The target is a type II toxin-antitoxin system PemK/MazF family toxin from Bacillus.

Target sequence: MSDLEFKQGDVVYFNFPQEKNPQHTIRGRHPSLILHCHSLPNNTVIISPLSSLVGSNGNEKELKSYHLKLLKSDYPQLKNDSYVKLDQIMTFSRNKLGKAKIQFRLRDEDISLSHLKLMESLQMQETFKEITNIQIERAINNLLTNLAIEKTD

Starting minibinder sequence: SLSEKNRRQLRETALMVFGALLVRFDSLGLIPDPSDYRDFEIMSEHMDEMEDDPEVVELYNRVERRLYQ

Predicted structure:
């Protein structure tokens, strides 16, 4: 464990800074998703916090479309069904993670889904549509050409 | 009926097109626009050749539901 390397998809506990006059910021200890961690010499990490789906009043929270839901049945290390706040992306010095223990790693399909939800949170969904329109048009045109060649009329 | 090569291409194209449309609607929250309908309708004209492919049929039904319901 002397050379622990954090990877995209790892979930670690992170102690978010507590401000004297907190406004609109997450605080305290939360499980957090590693979105990016550079190897040396870049000493930054990009993370997004998890929150419990169940509020302090016992009611289930209403999620935004760009929140990633994580079920305890899939990730038993979670205390509760949770969600990743992919609209709260924070950059810190790698030193702020210290020797944090990796609690678990997201499955590959959830890592992929976190990227799609991050695209939505960053308002990049139109770019995704435009790129895939090019691919769709090319694929359909190639198919129709080949189908037309096979038919004699 | 289609040649084996063209049936395979039809399958691959359907999976890619319907898959991309579902990512737009289910994962990215995009509202369908006229090009989405046009691409779906073009593919649907050939889906009788895919009736025995449950993966393609499932994606086709999911896209149809998102476009018309």

All structures and binding effects described here are computed predictions, and none has been measured.

## Leu10Ile+Asp36Thr

The Leu10Ile+Asp36Thr mutant is predicted to bind far worse than the starting design and is dropped. Before the change, Leu10 in the binder's first helix rests against target Leu143, while Asp36 in its second helix only grazes target Lys129. The mutant cannot be placed reliably on the target, so its contacts offer no explanation, and either mutation could be responsible.

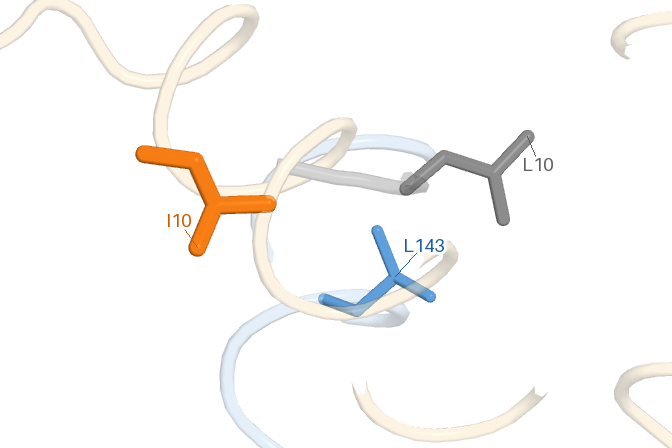
Leu10Ile overlaid on the earlier pose beside target Leu143, with the old side chain in gray, the new one in orange and the target in blue. Here and below, any dashes link polar atoms that lie close in one sampled model; the text counts only contacts that most of the models share.

## Val17Ser+Arg24Phe

One would expect Val17Ser+Arg24Phe to bind far more weakly than the starting design. In the first helix, Val17 lies against target Ile136 and Ile140. Binder Arg24 contacts target Phe128 and hydrogen-bonds to Thr132, Asn133 and the backbone of Lys129. Serine puts a small polar group opposite hydrophobic residues, and phenylalanine cannot make those hydrogen bonds. Either could hurt, but there is no dependable model of the complex to tell which.

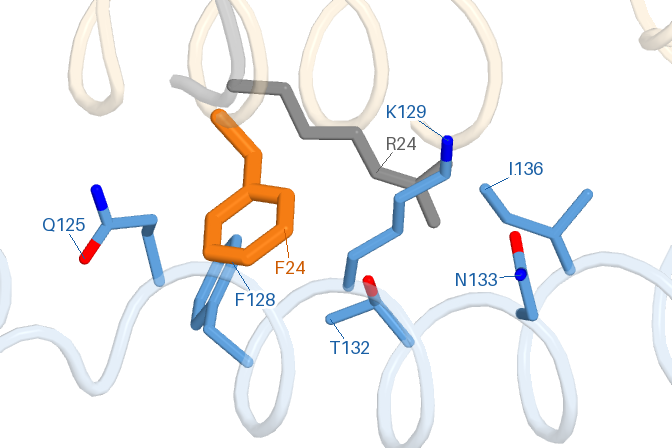
Arg24Phe overlaid on the earlier pose, near target Phe128, Lys129, Thr132 and Asn133.

## Asp39Trp

If Asp39Trp were made, binding would probably stay about the same. In the second helix, Asp39 sits against target Ile136 and Ile140. Tryptophan keeps these contacts, reaches target Asn133 and hydrogen-bonds to target Glu137, which also gains a salt bridge from binder Arg38. Losses elsewhere may offset this: binder Arg24 leaves target Phe128, and binder His46 leaves target Leu147. The starting design stays in place.

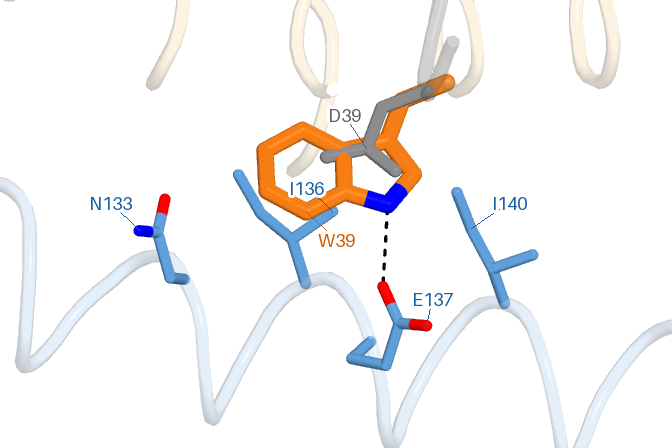
Asp39Trp with target Asn133, Ile136, Glu137 and Ile140.

## Asp39Trp+His46Tyr

For Asp39Trp+His46Tyr, binding is expected to hold at the starting level. Tryptophan again spreads over the target's Ile136 and Ile140 and bonds to its Glu137. Further along the second helix, His46 touches target Leu147, and the larger tyrosine covers Leu144 as well. The added aromatic coverage brings no evident benefit, so neither mutation is kept.

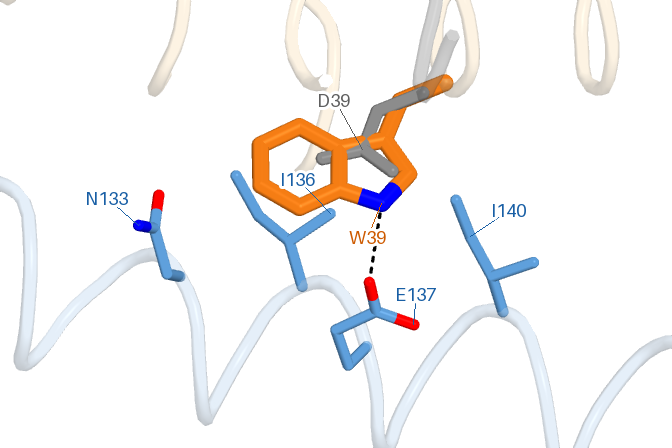
Asp39Trp in the double mutant, with target Asn133, Ile136, Glu137 and Ile140.

## Asn6Thr+Arg24Ser

The Asn6Thr+Arg24Ser mutant shows no real gain or loss in predicted binding. Early in the first helix, threonine preserves Asn6's hydrogen bond to target Glu150 but gives up its contacts with target Asn146 and Leu147. Binder Ser24 is too short for arginine's hydrogen bonds and merely brushes target Lys129, whose salt bridge passes from binder Asp33 to Asp36. The arginine's network therefore seems dispensable, at least in this pairing. Neither mutation goes forward.

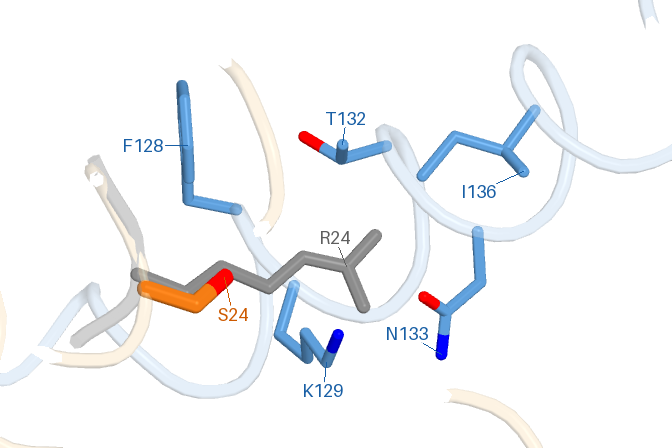
Arg24Ser with target Phe128, Lys129, Thr132, Asn133 and Ile136.

## Asp33Glu+Asp39Val

One would expect Asp33Glu+Asp39Val to bind about as tightly as the starting design, which remains the best design so far. In the binder's loop, glutamate retains Asp33's salt bridge to target Lys129 and lies against that lysine, but it also approaches the like charge of target Glu126. Binder Val39 meets target Ile136 and Ile140, as aspartate does. Valine looks a better chemical match for them, yet the pair yields nothing.

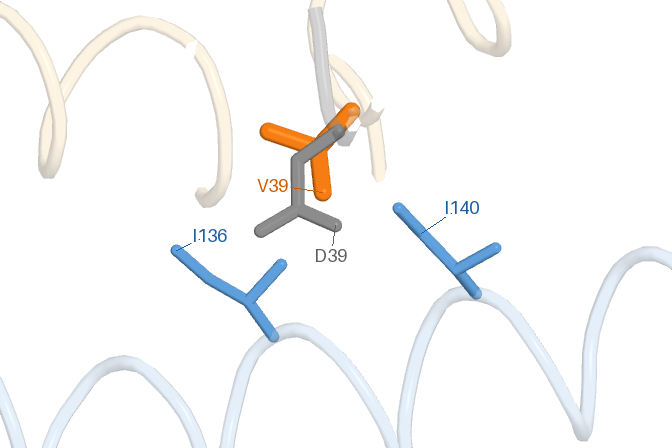
Asp39Val with target Ile136 and Ile140.

## Arg24Tyr

If Arg24Tyr were made in the starting design, binding would probably be severely compromised, so it is dropped. It removes the arginine that bonds to target Lys129, Thr132 and Asn133, and no trustworthy bound arrangement emerges. Since serine is tolerated here alongside Asn6Thr, lost hydrogen bonds alone are an unlikely cause. Together with the phenylalanine mutant, this suggests that the starting design accommodates a ring here poorly.

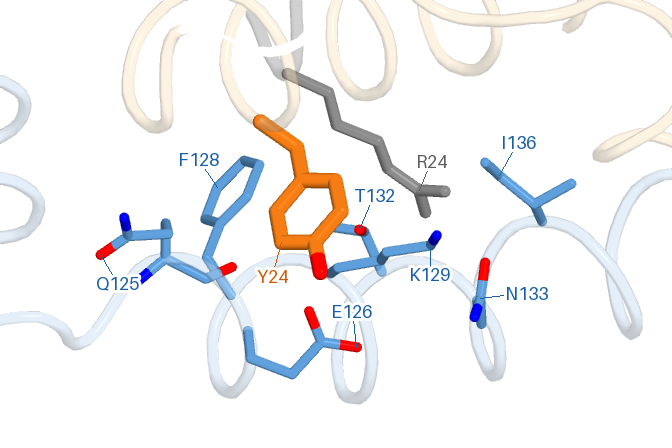
Arg24Tyr overlaid on the earlier pose, near target Phe128, Lys129, Thr132 and Asn133.

## Val23Ile+Leu28Phe

For Val23Ile+Leu28Phe, binding is expected to rise, and this mutant becomes the best design so far. Both positions lie toward the end of the first helix. Isoleucine keeps valine's contacts with target Leu116 and Phe128. Phenylalanine keeps leucine's with target Leu116, Gln125 and Phe128 and extends to Met119 and Glu120.

Fuller coverage of this largely hydrophobic patch plausibly outweighs the loosening of binder Thr13 from target Ile140 and of binder Ser27 from target Leu116. The mutations arrive together, so neither can take the credit alone, and both are carried forward.

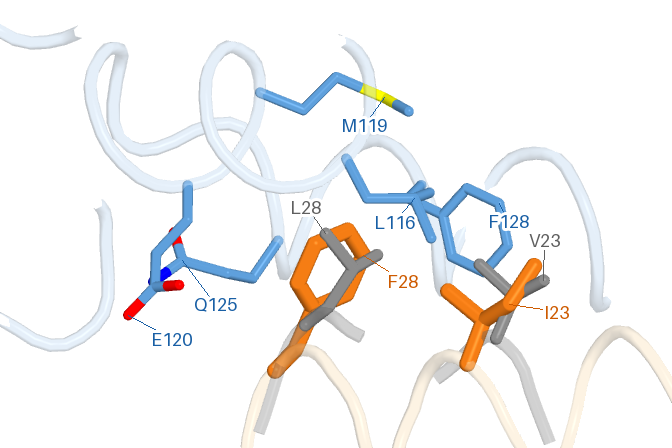
Val23Ile+Leu28Phe with target Leu116, Met119, Glu120, Gln125 and Phe128.

## Ser27Ile

The Ser27Ile mutant is a keeper, predicted to bind better than the best design so far. Binder Ser27, next to the new phenylalanine, only skims target Leu116 and Glu120. Isoleucine settles against target Leu113 and Leu116, probably helping because a branched hydrocarbon buries these leucines better than a small hydroxyl group can. The best design so far now carries Val23Ile+Ser27Ile+Leu28Phe.

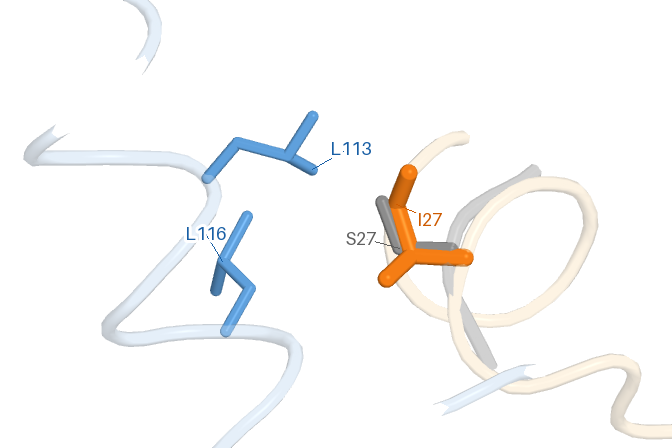
Ser27Ile with target Leu113 and Leu116.

## Asn6Phe+Asp36Asn

One would expect Asn6Phe+Asp36Asn to bind far more weakly than the best design so far, and it is discarded. Binder Phe6 lies on target Leu143 and Leu147 but cannot keep asparagine's hydrogen bond to target Glu150. Binder Ser3 also loses its backbone bond to that glutamate, and binder Leu2 comes off target Leu147, suggesting that the ring dislodges the binder's N-terminus. Binder Asn36 stays marginal, near target Lys129 and Asn133, although the loss of negative charge could matter too.

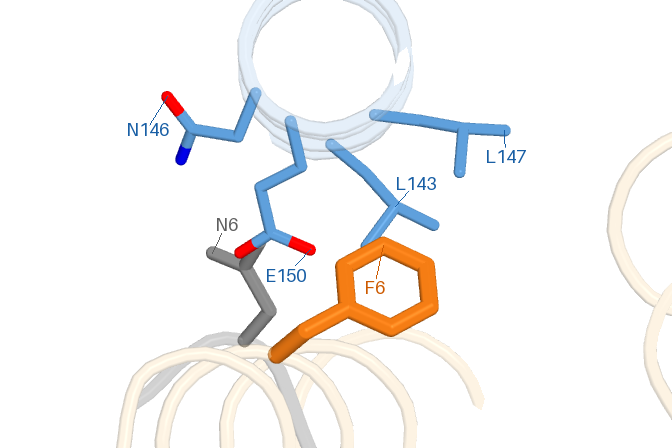
Asn6Phe with target Leu143, Asn146, Leu147 and Glu150.

## Arg24Tyr on the updated design

If Arg24Tyr were made in the best design so far, binding would probably be little changed. Tyrosine now lies along target Phe128, Lys129, Thr132 and Asn133, keeping only Asn133 among arginine's hydrogen-bond partners, and binder Asp36 gains a salt bridge to target Lys129. The same mutation is very damaging in the starting design, so the larger hydrophobic residues nearby may anchor the helix enough to tolerate it. Arg24 is retained.

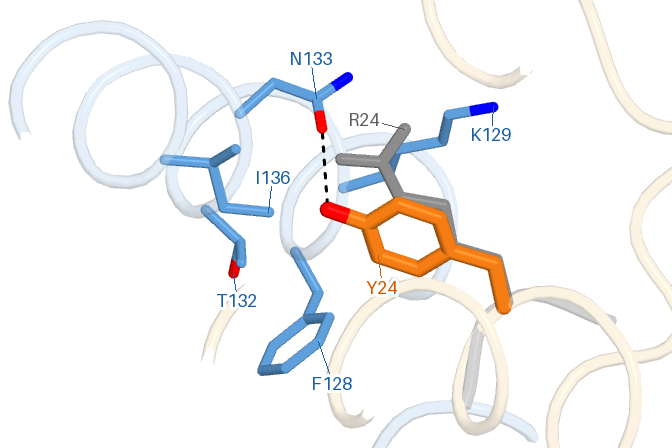
Arg24Tyr with target Phe128, Lys129, Thr132, Asn133 and Ile136.

## Arg24Tyr+Leu30Met

For Arg24Tyr+Leu30Met, computed binding holds steady. Tyrosine sits as in the previous mutant, while methionine in the loop adds target Glu126 to Leu30's contacts with target Gln125 and Lys129. Binder Asp36 and Arg38 gain salt bridges, but binder Phe28 slips off target Met119, and binder Val17 and Asp39 leave target Ile136. These shifts may cancel, and the pair is not kept.

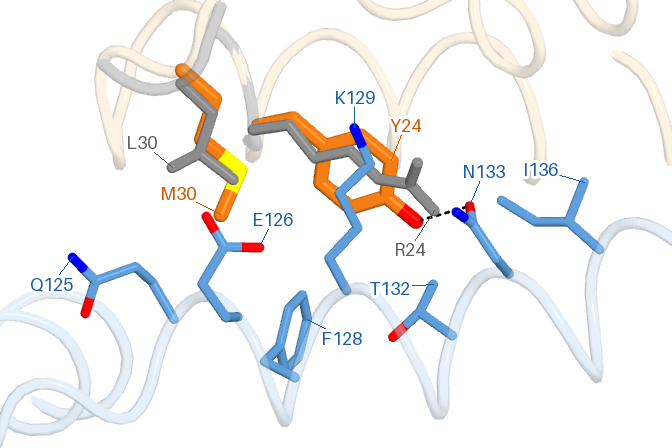
Arg24Tyr+Leu30Met with target Gln125, Glu126, Phe128, Lys129, Thr132 and Asn133.

## Thr13Val

The Thr13Val mutant is predicted to bind about as well as the best design so far and is set aside. Midway along the first helix, Thr13 touches target Ala139 and Leu143. Valine swaps the hydroxyl for a methyl group and also reaches target Ile140. A small branched side chain of either kind appears sufficient.

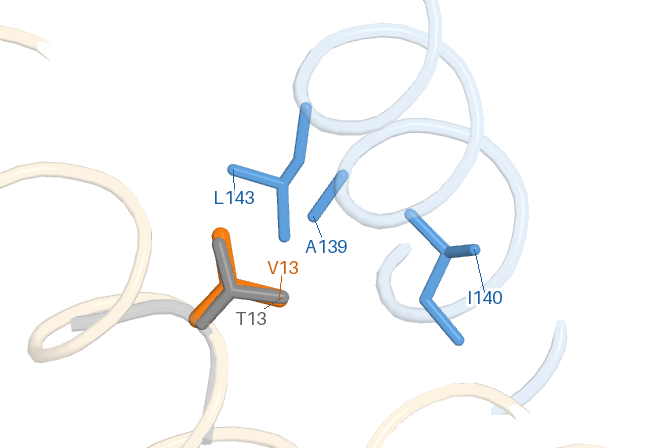
Thr13Val with target Ala139, Ile140 and Leu143.

## Met16Phe

One would expect Met16Phe to bind roughly as tightly as the best design so far. In the first helix, Met16 leans on target Ile136, and phenylalanine additionally meets target Gln135. Touching this polar residue probably buries little extra hydrophobic surface. Methionine stays.

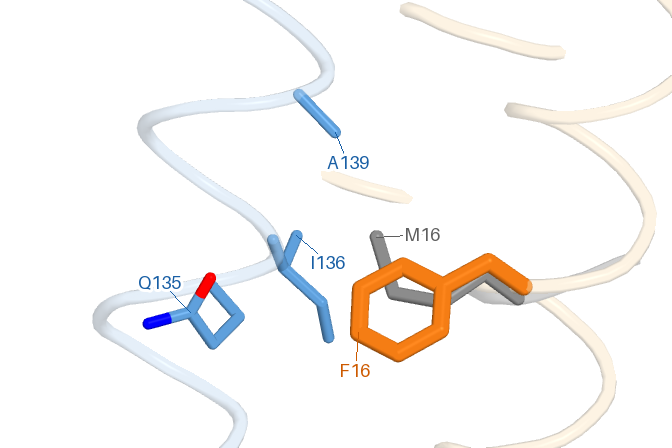
Met16Phe with target Gln135, Ile136 and Ala139.

## Ser35Gln

If Ser35Gln were made, binding would probably be essentially untouched. Ser35 in the second helix has only a glancing contact with target Asn133, and the longer glutamine finds no lasting partner on the target. The position appears peripheral, and serine is retained.

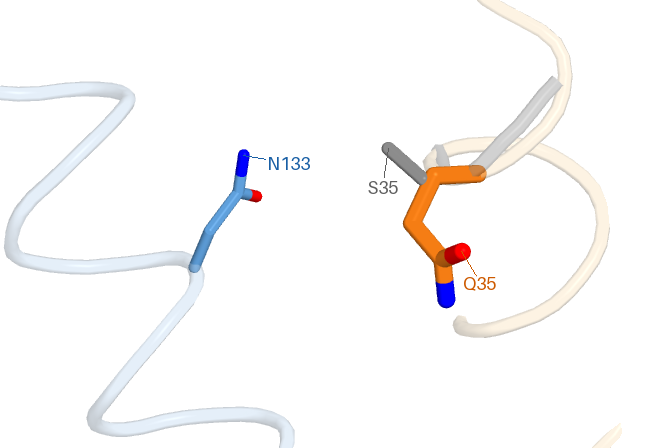
Ser35Gln with target Asn133.

## Phe28His

For Phe28His, binding is expected to fall below that of the best design so far. Histidine still meets target Leu116, Gln125 and Phe128 but no longer reaches Met119 and Glu120, and binder Arg24 loses touch with target Phe128. The smaller, more polar ring has the same partners as the original leucine, supporting the idea that phenylalanine's reach and hydrophobicity matter. Phe28 stays.

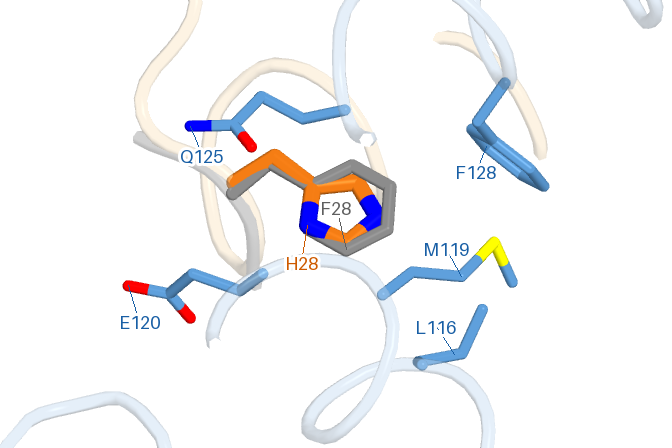
Phe28His with target Leu116, Met119, Glu120, Gln125 and Phe128.

## The resulting design

The best design overall is Val23Ile+Ser27Ile+Leu28Phe, which has a confidently modelled interface and is predicted to bind better than the starting design.

Final sequence: SLSEKNRRQLRETALMVFGALLIRFDIFGLIPDPSDYRDFEIMSEHMDEMEDDPEVVELYNRVERRLYQ

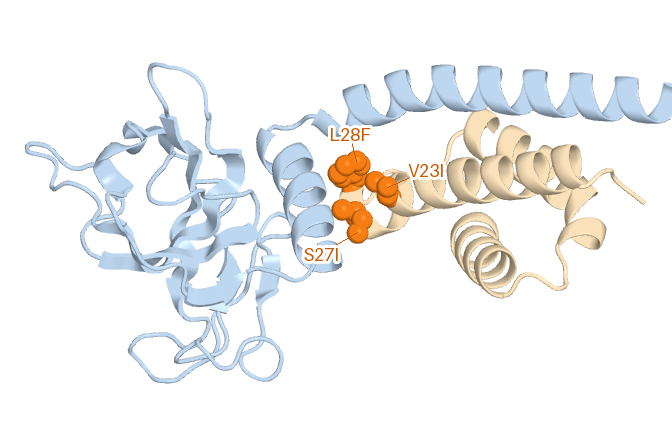
The whole final complex, with the target in pale blue, the binder in pale orange and the side chains of Val23Ile+Ser27Ile+Leu28Phe as orange spheres.

## What this target wants

The predictions favor substantial hydrophobic side chains where the binder's first helix meets target Leu113, Leu116, Met119 and Phe128. Isoleucine at binder position 27 and phenylalanine at 28 have the clearest support, while isoleucine at 23 is never tested alone. Binder Leu10, Thr13, Met16, Val17, Ile42 and Met43 cover the target's hydrophobic stripe from Ile136 to Leu144. Along and beside this stripe, extra bulk or hydrophobicity at binder positions 13, 16, 39 and 46 brings no predicted gain.

Among polar contacts, the predictions favor keeping small hydrogen-bonding residues at binder positions 3 and 6 for target Glu150, and acidic residues at 33 and 36 near target Lys129. Binder position 24 depends on its surroundings, with arginine a safer choice than an aromatic ring.

They disfavor histidine at binder position 28 and, strongly, Leu10Ile+Asp36Thr, Val17Ser+Arg24Phe and Asn6Phe+Asp36Asn. Both mutants that replace Asp36 fare badly despite its slight contact, so it is worth preserving until it has been tested alone.